Researcher: The target is a Slam-dependent surface lipoprotein from Pasteurellaceae.

Target sequence: MAKKPADTWQDDERLHTCCGKYTDVRFGLKESSGPSEKDYFFYNGNPTPNMPTSGTAHYTGHSFIDFDDEVYPEVQTKLNVKKWEDDYIKGTATFDVDFASKKLSGTLHEARIEPISVRATINGNSFNGSATSKDFNTTAELEGKFYGENAKELGGLFFDNKNSWGGTFGASK

Starting minibinder: MKKTIEKIIIDEEGEYTYKVKIETEDEVTTVSAKREDGMELFIKVYKSDLDELLDVIFKIIKL

Modeller: All structures here are computer models, and every effect on binding is predicted from them rather than measured.

Researcher: What comes of swapping the binder's L to Y at position 41 and I to L at position 60?

Modeller: The design is predicted to bind far worse. In the parent, strand residue L41 rests against target N44, and helix residue I60 against target F42. The variant cannot be placed reliably, and neither swap can be singled out.

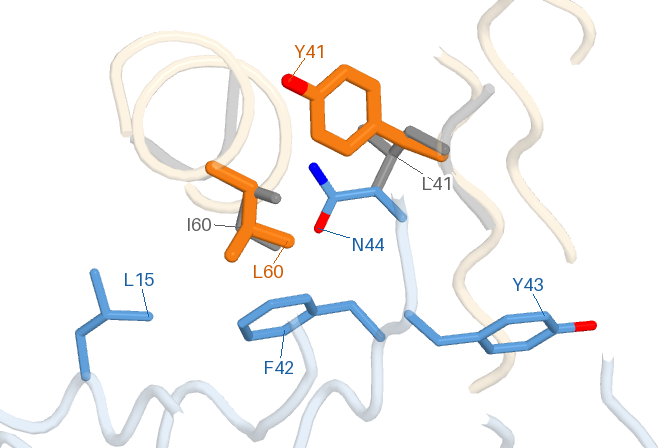
The swaps at 41 and 60, overlaid on the parent's pose, with old side chains gray, new ones orange, and target L15, F42, Y43 and N44 blue. In every panel, a dashed line is a polar contact in that particular model; the discussion ignores those that don't recur across predictions.

Researcher: And V to Y at position 28 with G to I at position 38?

Modeller: The calculation strongly disfavors it. Both are strand positions: V28 meets target F159, while G38 grazes target G45 and P47. Larger residues may crowd these spots, though no dependable pose shows it.

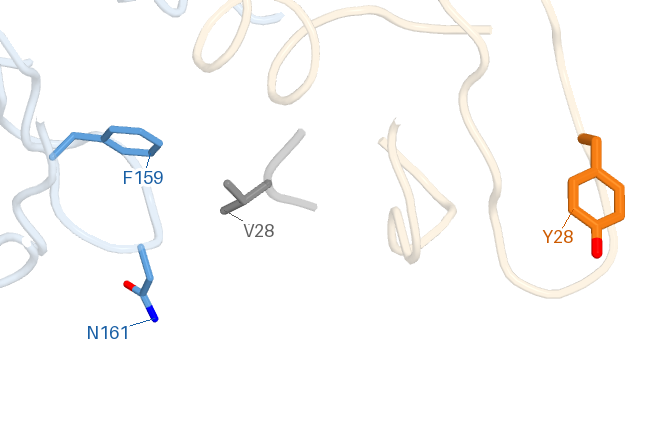
V to Y at position 28, overlaid on the parent's pose near target F159 and N161.

Researcher: What about I to T at position 43 and L to Y at position 53?

Modeller: That is expected to be a much weaker binder. The original residues reach target Y40 from strand and helix. The new arrangement is uncertain, but more polar side chains may cover that ring poorly.

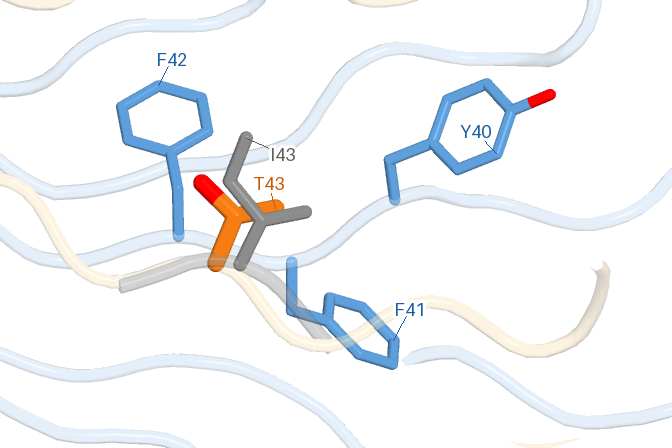
I to T at position 43, beside target Y40, F41 and F42.

Researcher: Suppose L to Y at position 53 comes with S to M at position 48.

Modeller: The modelled interface deteriorates. Loop residue M48 leans on target Y40, which serine only brushed, but Y53 loses leucine's contact with that ring. The loop's gain may not cover the helix's loss.

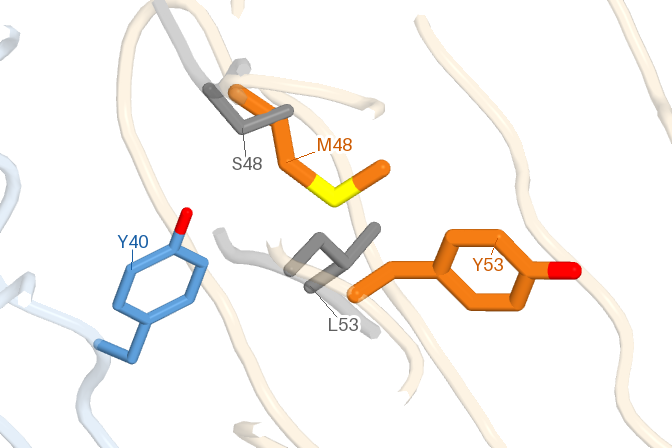
The swaps at 48 and 53 around target Y40.

Researcher: How about G to W at position 38 and K to F at position 44?

Modeller: It is far inferior by the score, with no trustworthy placement. The parent's strand residue K44 pairs its backbone with target F41 and forms salt bridges with target E141 and E143. Phenylalanine cannot supply that charge, though the bulky tryptophan may also matter.

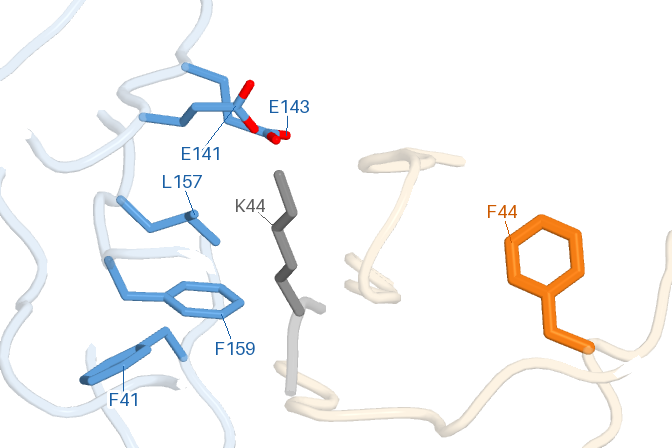
K to F at position 44, overlaid on the parent's pose near target F41, E141 and E143.

Researcher: Take E to L at position 40, F to Y at position 42 and L to A at position 63.

Modeller: Predicted binding is much worse, and the pose is unresolved. Leucine cannot keep binder E40's salt bridge to target K145, and alanine shortens a terminal side chain that touched target T17 and F42. The tyrosine's effect, where phenylalanine met target Y43 and K145, cannot be separated.

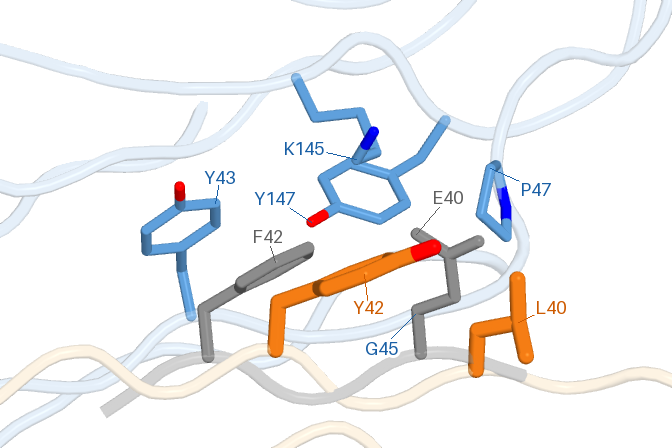
The swaps at 40 and 42, with target Y43, G45, P47 and K145.

Researcher: What of M to E at position 39 with E to Y at position 52?

Modeller: This design is heavily disfavored by the calculation. Binder M39 lay against target G45, while helix residue E52 hydrogen-bonded to target S32, S33, G34 and Y40. Disrupting that network is a plausible cause, but the variant has no clear docking position.

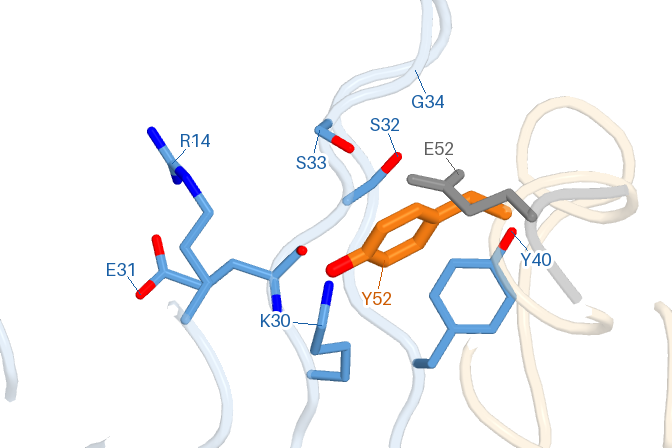
E to Y at position 52, overlaid on the parent's pose near target S32, S33, G34 and Y40.

Researcher: And E to Y at position 52 with Y to F at position 46?

Modeller: Again, it is expected to be a far weaker binder. Binder Y46 touched target K38, N161, K162 and N163; phenylalanine keeps only N163. Binder Y52 finds hydrogen bonds to target K30, E31 and S33, but these apparently fail to offset the combined losses.

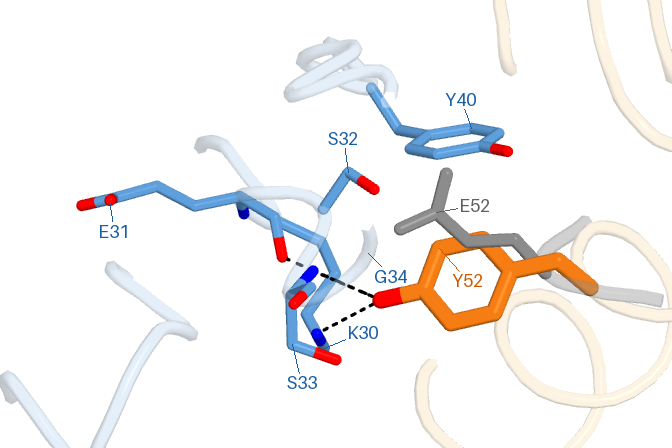
E to Y at position 52, among target K30, E31, S32, S33 and Y40.

Researcher: What happens with L to Y at position 41 and I to H at position 43?

Modeller: The modelled interface deteriorates sharply, leaving no credible pose. These strand residues met target N44 and Y40, respectively. Rigid, polar rings may fit there less well than aliphatic side chains.

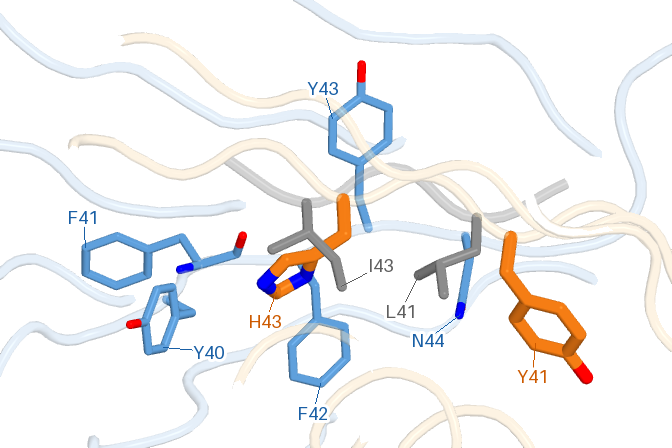
The swaps at 41 and 43, along target Y40 through N44.

Researcher: Consider F to H at position 42 and K to E at position 59.

Modeller: This is predicted to bind better, and it becomes the parent. Binder H42 keeps the backbone hydrogen bond to target Y43 and the packing against target Y43 and K145. On the helix, K59 sat beside target K30, a like charge; E59 forms a salt bridge with it and also reaches target L15. The charge reversal is a likely explanation, though it is not isolated.

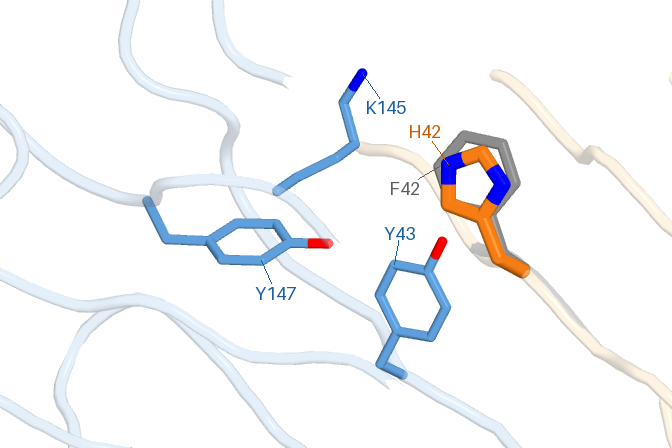
F to H at position 42, beside target Y43, K145 and Y147.

Researcher: From there, K to M at position 44 and D to E at position 49?

Modeller: The result is inferior by the score. Binder M44 preserves the backbone pairing and contact with target L157 and F159, but loses the salt bridges to target E141 and E143. Loop residue E49 makes no lasting contact, so the missing positive charge is the likelier cause.

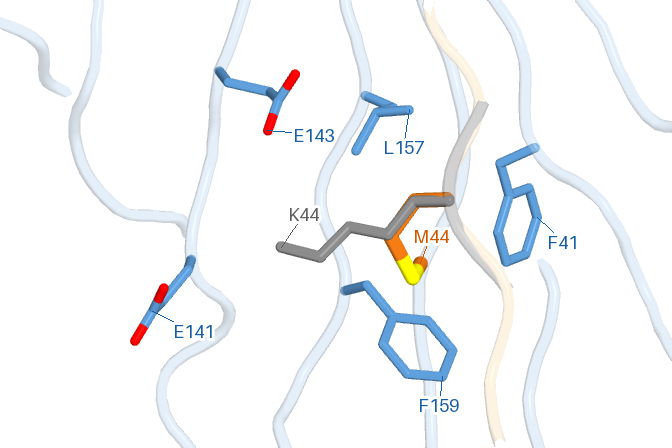
K to M at position 44, with target E141, E143, L157 and F159.

Researcher: What about V to I at position 45 and E to F at position 59?

Modeller: The calculation disfavors it by a wide margin. Strand residue I45 adds target K38 and D39 to valine's contact with Y40. Binder F59 still touches target L15 and K30, but its salt bridge is gone, as is binder K44's to target E141. Extra packing seems a poor trade for those charge pairs.

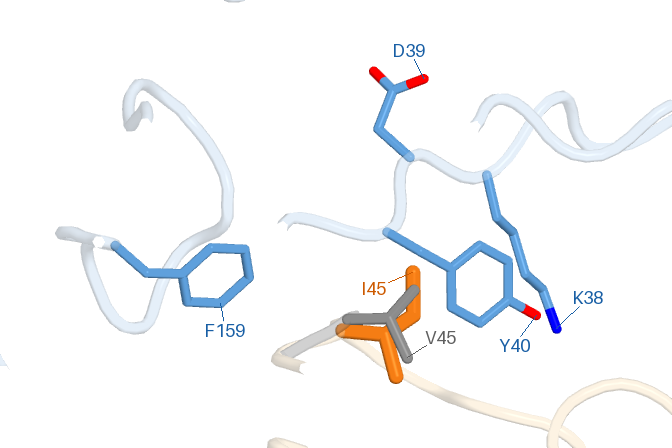
V to I at position 45, near target K38, D39 and Y40.

Researcher: And L to I at position 53 with I to L at position 60?

Modeller: The modelled interface improves, and both swaps carry forward. Binder I53 now only skims target Y40, while L60 stays against target F42. Elsewhere, binder L41 gains target F42 and binder S48 hydrogen-bonds to target Y40, though bonds to target S33 disappear. Subtle repacking may be responsible. This also casts suspicion on the tyrosine at 41 that accompanied L60 earlier.

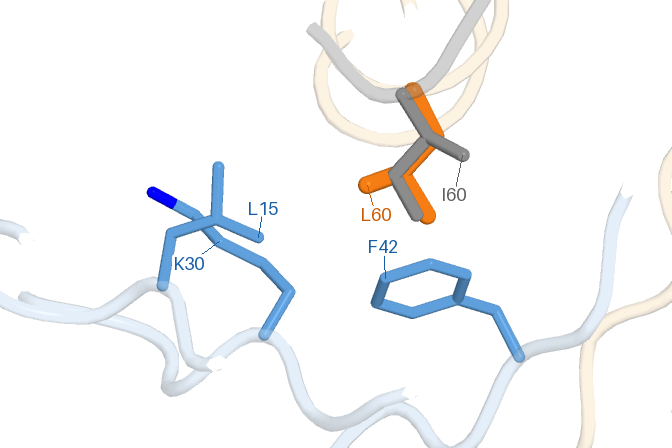
I to L at position 60, with target L15, K30 and F42.

Researcher: How do M to K at position 39 and K to E at position 62 fare?

Modeller: Predicted binding is essentially unchanged, so the parent stays. Binder K39 meets target G45 as methionine did, and helix position 62 has no persistent target contact either way.

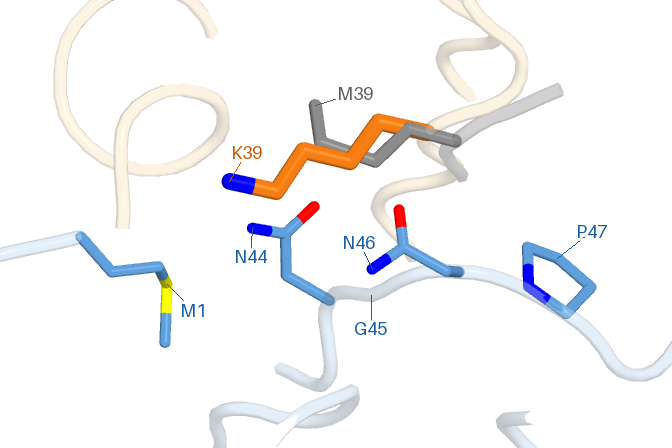
M to K at position 39, near target N44 through P47.

Researcher: Suppose M to K at position 39 joins T to I at position 4 and K to G at position 47.

Modeller: That is expected to be a stronger binder, and it is the new parent. Position 4 stays off the interface, and K39 still meets target G45. Loop residue G47 gives up a backbone hydrogen bond to target K38, while binder Y46 gains one, and binder I53 settles against target Y40. Glycine may let the loop adjust, but no swap can take sole credit.

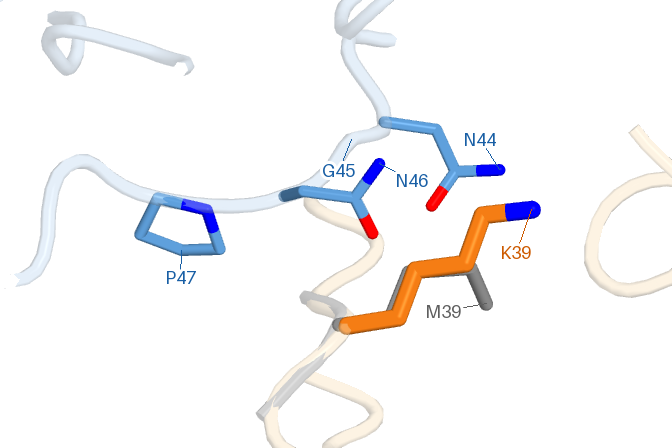
M to K at position 39, beside target G45 and its neighbours.

Researcher: What follows from L to F at position 41 and E to N at position 52?

Modeller: The design is predicted to bind much worse. Binder F41 keeps target N44 but loses target F42. The shorter, neutral N52 retains a hydrogen bond to target Y40 but no longer reaches target S32 or S36. Either loss could contribute.

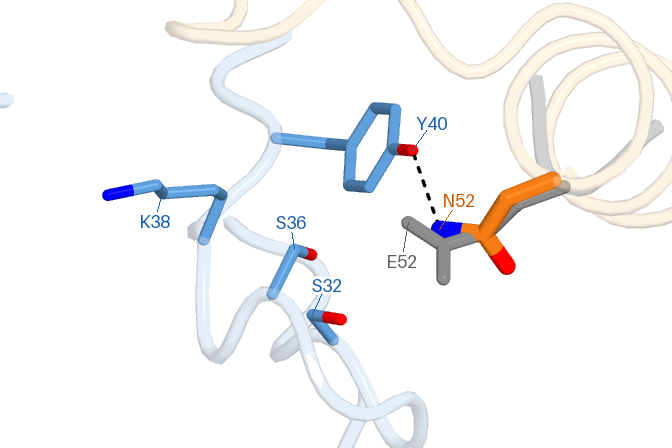
E to N at position 52, with target S32, S36, K38 and Y40.

Researcher: And K to I at position 39, E to R at position 52 and L to H at position 60?

Modeller: By the score, it is greatly inferior. Binder R52 trades glutamate's hydrogen bonds for a positive charge near target K30, which probably repels it. Binder I39 loosens contact with target G45, and binder H60 exchanges target K30 for L15, so the cost may be shared.

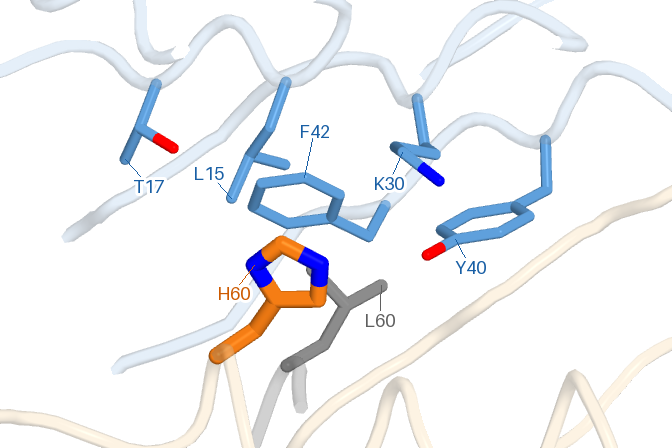
L to H at position 60, among target L15, K30 and F42.

Researcher: What about H to D at position 42, K to R at position 44 and L to V at position 60?

Modeller: The modelled interface deteriorates severely. Binder D42 forms a salt bridge with target K145 but sits near the like-charged target E143. Binder R44 pairs with target E141 and E143, while the smaller V60 loses target K30. Binder E52 also loses its packing. Repulsion and poorer fit may outweigh the added salt bridges.

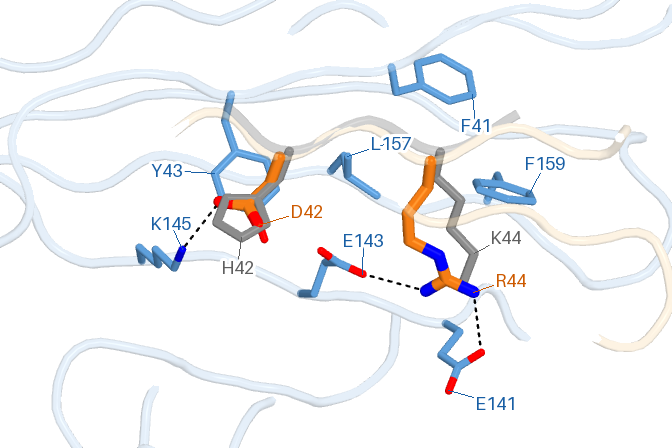
The swaps at 42 and 44, facing target Y43, E141, E143 and K145.

Researcher: Which design comes out best overall?

Modeller: The one carrying I4, K39, H42, G47, I53, E59 and L60. It is predicted to bind far better than the start, with a confidently modelled interface.

Final sequence: MKKIIEKIIIDEEGEYTYKVKIETEDEVTTVSAKREDGKELHIKVYGSDLDEILDVIFELIKL

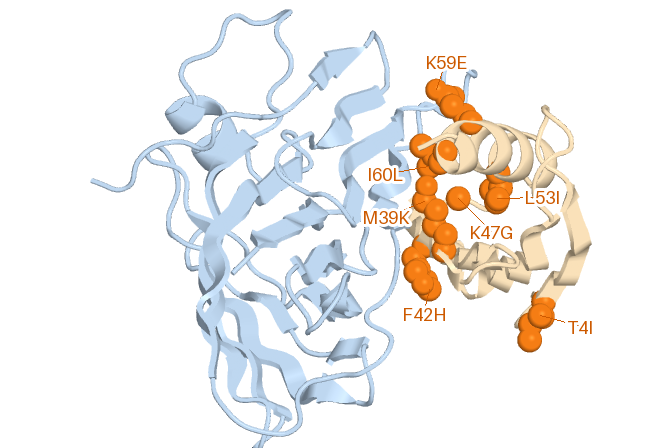
The final complex, with the target pale blue, the binder pale orange and the changed side chains as orange spheres.

Researcher: So what does this target want from a binder?

Modeller: The predictions favor a strand whose positions 40, 42 and 44 pair backbones with target G45, Y43 and F41. Its side chains should complement the nearby charges: glutamate at 40 for target K145, histidine or perhaps phenylalanine at 42, and lysine at 44 for the acidic patch around target E141.

They also favor aliphatic residues at binder 43, 45, 53 and 56 around target Y40, and leucines at 41, 60 and 63 around target F42. Binder V28 and Y46 cover target F159 and N163. On the helix, glutamate suits both 52, hydrogen-bonding to target S36 and Y40, and 59, opposite target K30.

Disfavored designs put rings at 28, 41, 43 or 53, added bulk at 38, removed the charge at 44, or replaced either helix glutamate. Those swaps all came with others, so each is a caution rather than an isolated effect.